# Mutating a helical minibinder against a Pseudomonas DUF7716 protein

The starting design was an 84-residue minibinder that rested mainly through helices 1, 3 and 4 on a DUF7716 domain-containing protein from Pseudomonas.

Target sequence: MMKSIAIEKPIVMADLIDSLKSGSGIIDDLCLYTDEEIEIITPETICYLDRYPEIVNDEEVHSDFVNSNELELLYYGQQFKDVLTNVYKQKETANIDVVVQALNYYLDNDDFFDIV

Starting design: QIILSRREKRQKIKDEVGREFGRWLEEKIGEERFEAVVEFVRNNAKRLQEIYREVAKSLEEELGDNLELKNKLFTFIRYLRRKQ

Structure prediction before any mutation:
Amino acid sequence: MMKSIAIEKPIVMADLIDSLKSGSGIIDDLCLYTDEEIEIITPETICYLDRYPEIVNDEEVHSDFVNSNELELLYYGQQFKDVLTNVYKQKETANIDVVVQALNYYLDNDDFFDIV
Amino acid sequence: QIILSRREKRQKIKDEVGREFGRWLEEKIGEERFEAVVEFVRNNAKRLQEIYREVAKSLEEELGDNLELKNKLFTFIRYLRRKQ
């Protein structure tokens, strides 16, 4: 049985990535949130997981936790997982810096990063 | 000179990717199936991930195991929800 990752608690980005690489977590039905002022992801970035927002009157309505803490959606969980999947398919031994580079590249380009 | 936030630049790229995928998908599956997909996405009250799973399942033959196409489908679905 795969372990679920805790929601609405601070998680260090590097630790989240390690959890997903080991196959110990499922993120497909969750979203990744962080402080709205973040422009660049680093291995030390603090993030939070929560449920996908509800759709009310054609608007995404985030959880009370997200709103109360003024968090911002950084990644839908499916896309976060897809970036990691793509990186590790290219290089199984990719280190944390390469993975974070790919995450930032995807945010900027909506495209997967090619490891050279 | 316009000083755009990084968020605004990212959104422009996502919109372009969504539009490009929409054109590709309509050509691939035909107008009738394409319009059905668009209507399903725009009129469905489900969460985005649930909508994605159903659409991806219905397009399994066209998408295969192509991670890039699946990711672009997700971007397209978000694009449709934003442009209602």

Helix 1 faced an acidic surface including target E39, E72 and D108. Helix 3 lay against target Y52 and Y76, while helix 4 stretched from target F112 past Y76. All structures and binding effects here were computed, and none was tested experimentally.

Each round mutated the template, meaning the best design so far, and was compared with it. Mutations always refer to the binder.

## Round 1: R10H/Y52R

Binder R10 formed a salt bridge with target D108 and hydrogen bonds to the backbone of E39 and L107. The binder's own Y52 touched target Q78. Computed binding went down, and no reliable pose emerged. Histidine probably lacked arginine's reach and charge, though either mutation could have been responsible.

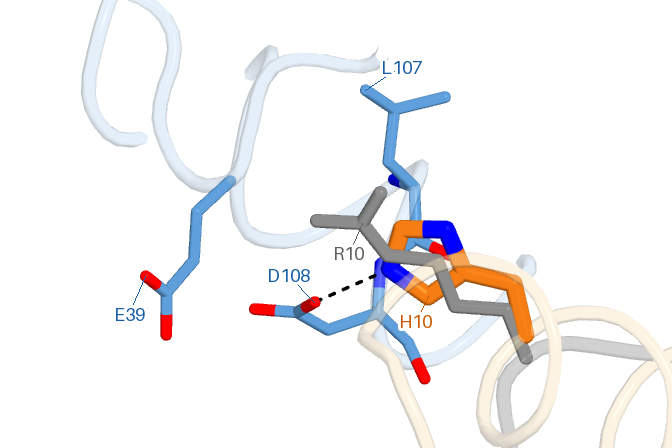
R10H beside target E39, L107 and D108, with the old side chain gray, the new one orange and target residues blue. In every panel, a dashed line is a polar contact in that particular model; the text goes by what most predictions agree on, which may be fewer bonds.

## Round 2: A45F/L67Y

Loop residue A45 only grazed target I55, whereas L67 nestled against target T85, N86 and F112. The calculation disfavored the pair and left the binder's placement uncertain. One or both rings may have been too bulky.

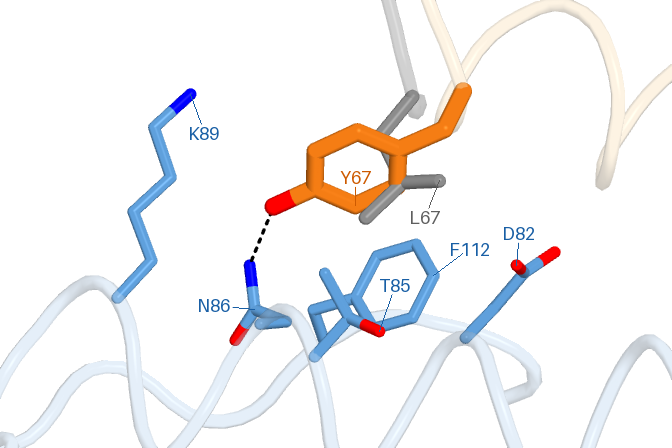
L67Y near target T85, N86 and F112.

## Round 3: L48N/Q49F

On helix 3, L48 rested on target Y52 and Y76, and Q49 hydrogen-bonded to target Y52 and Q78. These mutations were predicted to diminish binding. No dependable complex resulted, perhaps because they put an amide against aromatic rings and a phenyl group beside hydrogen-bond partners.

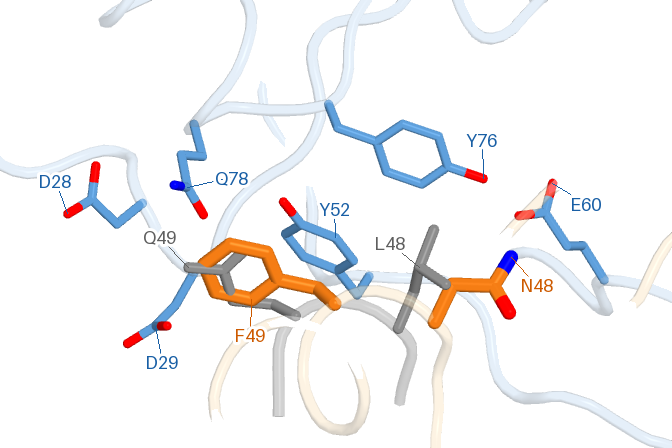
L48N and Q49F around target Y52, Y76 and Q78.

## Round 4: N71L/F74H

On helix 4, N71 hydrogen-bonded to target Y106 and touched F112, while F74 leaned on target Y76 and Q79. Computed binding fell, with no settled pose. Leucine cannot make that hydrogen bond and histidine is more polar than phenylalanine, so both were plausible causes.

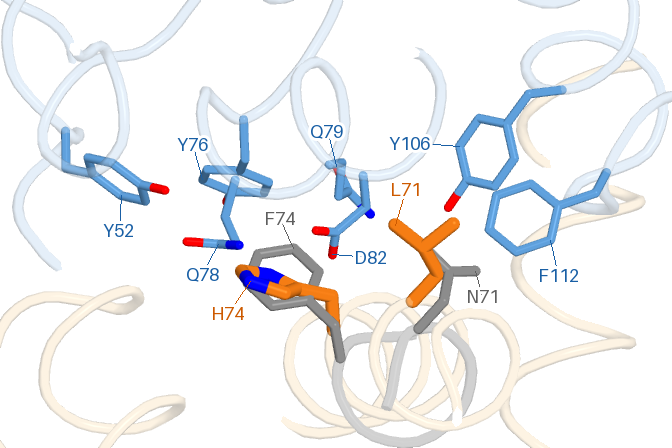
N71L and F74H with target Y76, Q79, Y106 and F112.

## Round 5: I13R/Q49F

Binder I13 contacted target N109, and Q49 bridged target Y52 and Q78. This combination was disfavored and could not be modeled in a definite position. Losing the glutamine's hydrogen bonds may have mattered, but the arginine's effect was not separable.

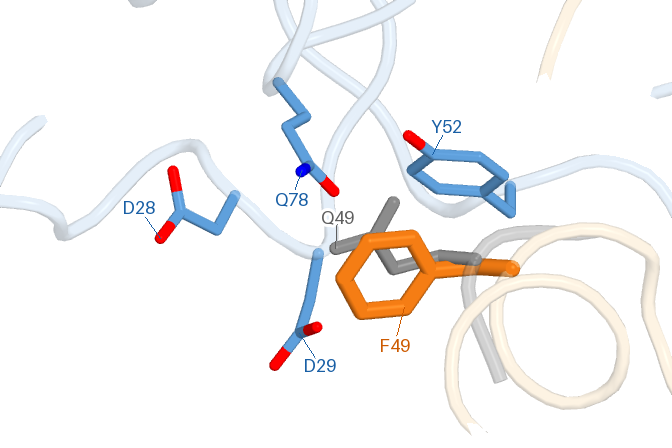
Q49F beside target D28, Y52 and Q78.

## Round 6: R10N

Only R10 changed, the link to target D108 and the E39 and L107 backbone. The mutation was predicted to diminish binding, and the pose became uncertain. Asparagine is short and neutral, which suggested that the site needed arginine's length, charge or both.

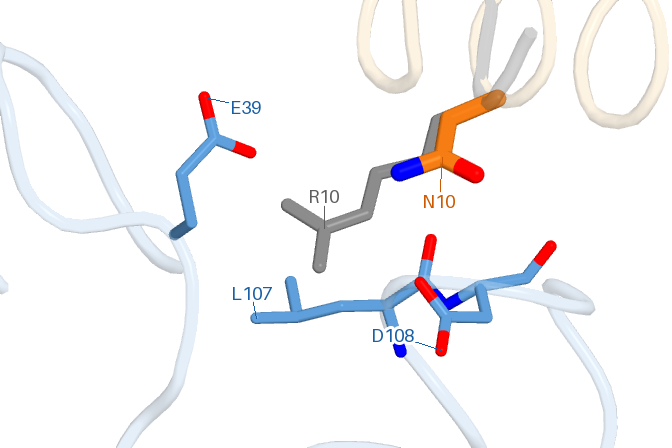
R10N laid onto the template's pose, near target E39, L107 and D108.

## Round 7: L48P

Proline replaced the leucine lying against target Y52 and Y76. Computed binding dropped, leaving no trustworthy contacts to inspect. Proline lacks a backbone NH and restricts the chain, so it may have distorted the beginning of helix 3.

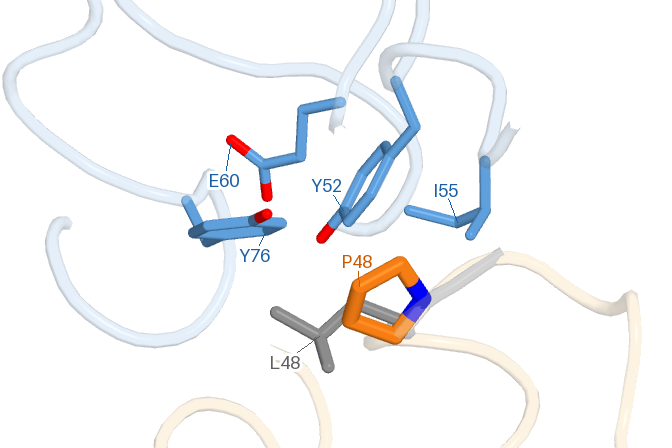
L48P next to target Y52 and Y76.

## Round 8: T75M/Q84N

Binder T75 hydrogen-bonded to target D110, and the terminal Q84 touched target D58. The calculation disfavored this variant without arriving at a clear pose. Removal of the threonine hydroxyl was a reasonable suspect, although Q84N was never tested alone.

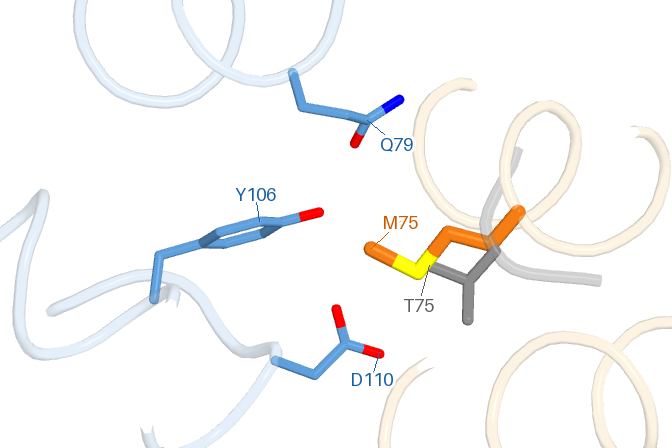
T75M with target Q79, Y106 and D110.

## Round 9: L67V

This mutation shortened the side chain facing target T85, N86 and F112. Computed binding declined, and the arrangement was unresolved. Valine may have fallen short of that patch, and it also suits helices less well than leucine.

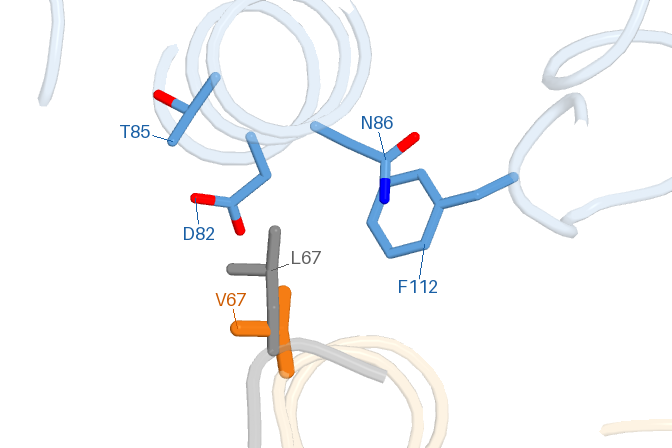
L67V facing target T85, N86 and F112.

## Round 10: Q49F/N71A

Both binder amides made hydrogen bonds, Q49 to target Y52 and Q78, and N71 to target Y106. Replacing them was predicted to diminish binding. The model found no convincing placement, possibly because helices 3 and 4 each lost a polar anchor.

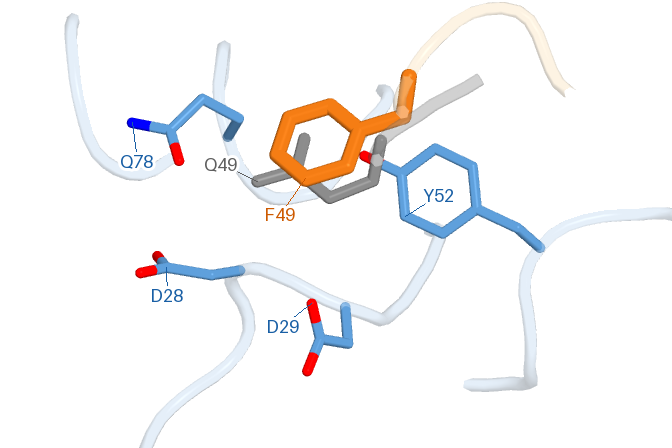
Q49F among target D28, D29, Y52 and Q78.

## Round 11: R6T/L48V

Binder R6 touched target E39 and formed a salt bridge with D108, while L48 sat on target Y52 and Y76. Computed binding went up sharply, and this variant became the template.

T6 hydrogen-bonded to target E39, and V48 kept both tyrosine contacts. Elsewhere, binder R7 reached target E37, R10 bonded to the backbone of target I38, and N71 met target D82. Binder Q49 lost its hydrogen bond to target Y52, and E68 its contact with target F112. The smaller side chains may have let the helices settle better, but neither mutation could be credited alone.

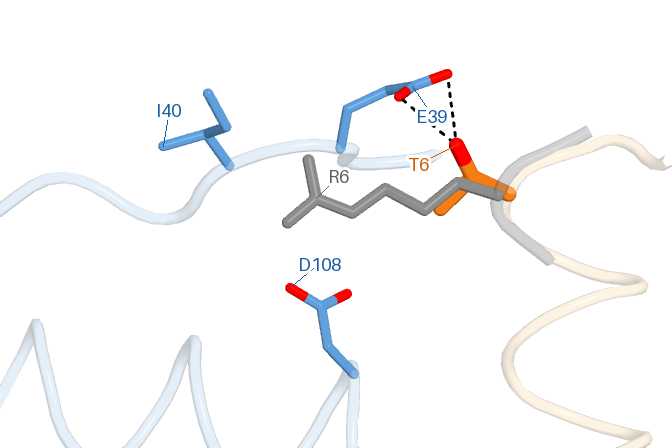
R6T near target E39, I40 and D108.

## Round 12: T75Y

In the new template, T75 hydrogen-bonded to target Q79 and D110. Tyrosine was strongly disfavored by the calculation, which yielded no reliable complex. Its hydroxyl sits at the far end of a large ring, probably overshooting the partners that threonine reached.

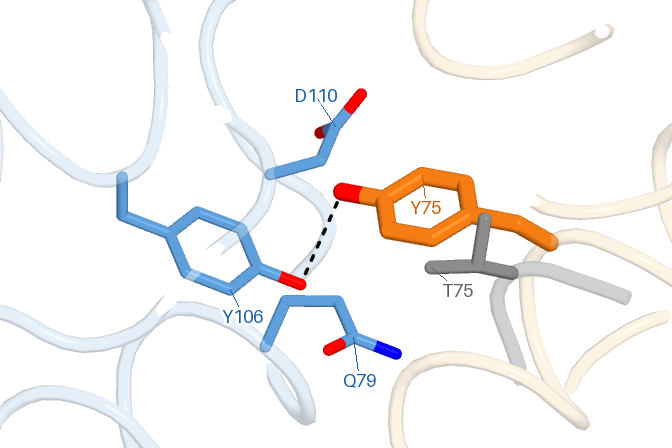
T75Y beside target Q79, Y106 and D110.

## Round 13: Q49F/F74H

Binder Q49 now hydrogen-bonded to target Q78 and the D28 backbone, and F74 contacted target Y76, Q78 and Q79. The pair was predicted to diminish binding greatly.

F49 lay against target Y52 and Y76 without those hydrogen bonds, and H74 kept only Y76 and Q79. Binder R47 also lost target Y52 and its salt bridge with E54, while R7 lost target E37. The new aromatic contact apparently could not offset the combined losses.

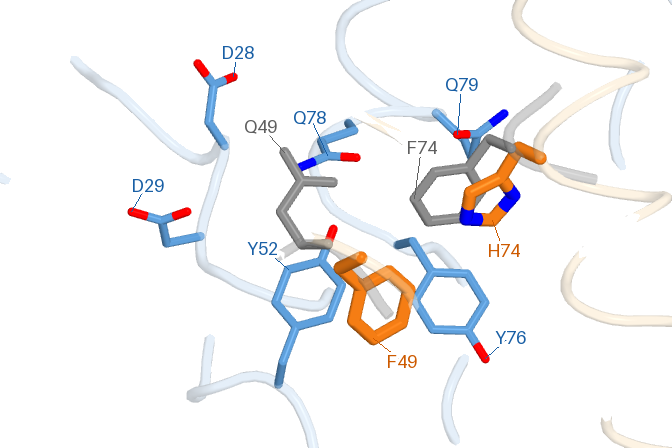
Q49F and F74H with target D28, Y52, Y76, Q78 and Q79.

## Round 14: V48K/E68I

Binder V48 covered target Y52 and Y76, while E68 sat near the like-charged target D111. Computed binding fell steeply, and the pose was undetermined. A charge against the tyrosines may have cost more than any relief of repulsion, though isoleucine could also have contributed.

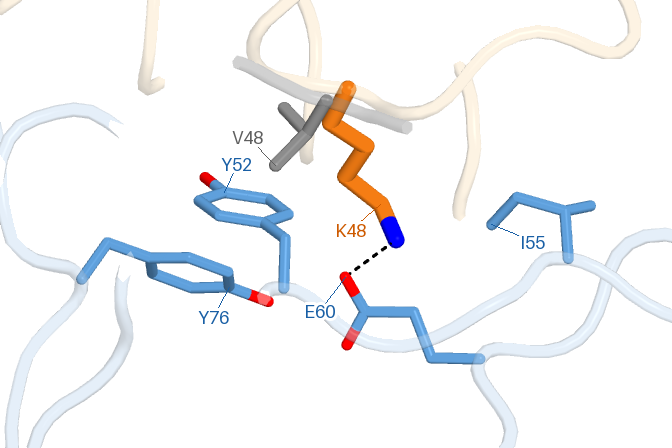
V48K near target Y52, E60 and Y76.

## Round 15: I3V/R78M

Binder I3 had no consistent target contact, and R78 lay on target Y76. The calculation favored the pair, and both mutations were carried forward.

V3 still had no steady partner, and M78 stayed on target Y76. Binder Q49 regained its hydrogen bond to target Y52 and T75 packed against target D110, although R7 lost target E37. An uncharged side chain may have suited the ring better, but I3V's share was unknown.

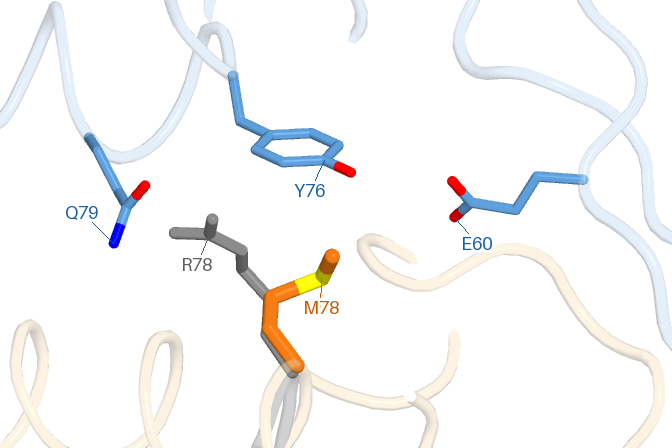
R78M beside target E60, Y76 and Q79.

## Round 16: L67K

Binder L67 fitted against target D82, T85, N86 and F112. With lysine there, computed binding went far down. K67 merely brushed target F112, binder K14 lost target D110, and binder R47 and V48 both lost target Y52. Together with the tyrosine and valine variants, this suggested a need for leucine's shape as well as its nonpolar character.

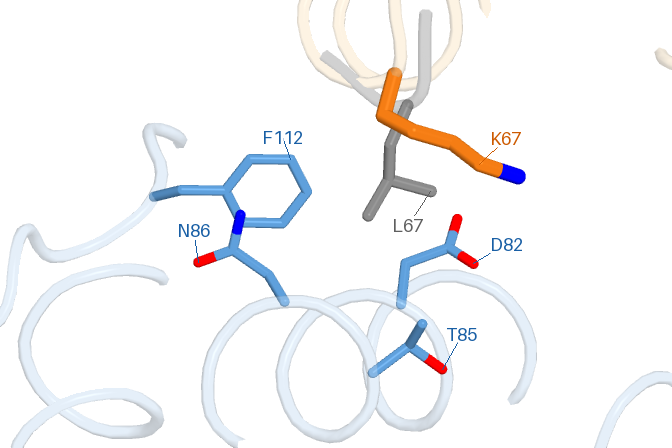
L67K with target D82, T85, N86 and F112.

## Round 17: M78V

Binder M78 rested on target Y76. Valine was predicted to boost binding and was kept. V78 preserved that contact, and binder F74, a helical turn away, gained one with target Y52. The compact side chain may have given the phenylalanine room to settle.

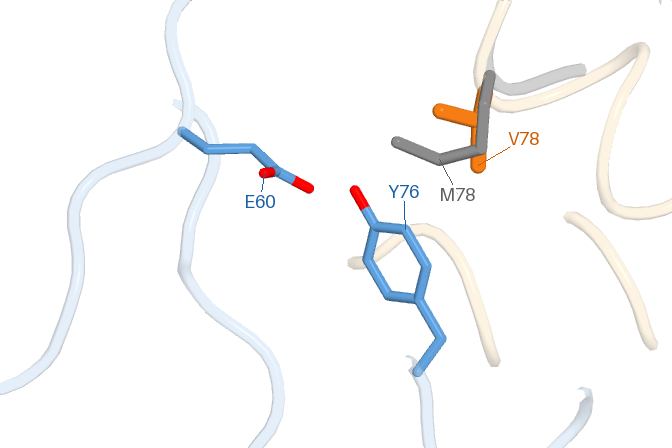
M78V near target E60 and Y76.

## The resulting design and what this target wants

The best design carried I3V/R6T/L48V/R78V, and its computed binding was far above that of the start.

Final design: QIVLSTREKRQKIKDEVGREFGRWLEEKIGEERFEAVVEFVRNNAKRVQEIYREVAKSLEEELGDNLELKNKLFTFIVYLRRKQ

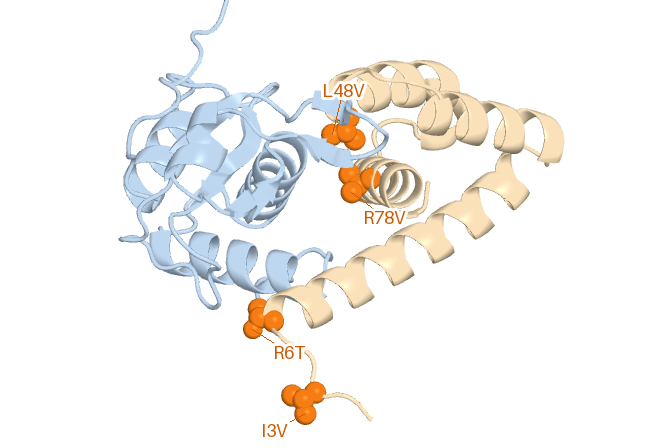
The final complex, with the target pale blue, the binder pale orange and side chains that differ from the start as orange spheres.

The predictions favored nonpolar packing around target Y52 and Y76, supplied by compact valines at binder positions 48 and 78 and phenylalanine at 74. At position 67, leucine was preferred for the patch around target F112.

The favored polar contacts included a long, positive R10 reaching target D108 and nearby backbone, Q49 bonding to target D28, Y52 and Q78, and N71 bonding to target D82 and Y106. Position 75 appeared to need a small hydroxyl-bearing side chain for target Q79 and D110. Binder R7, R47 and R53 supplied further salt bridges but were never varied.

The calculations argued against shortening R10, placing proline or polar residues at 48, replacing L67 or enlarging T75. Nonpolar residues at 49 or 71 and histidine at 74 were also disfavored, though only paired mutations tested them. Despite the target's acidity, positive charge was not favored everywhere: the best design had threonine and valine where the start had R6 and R78.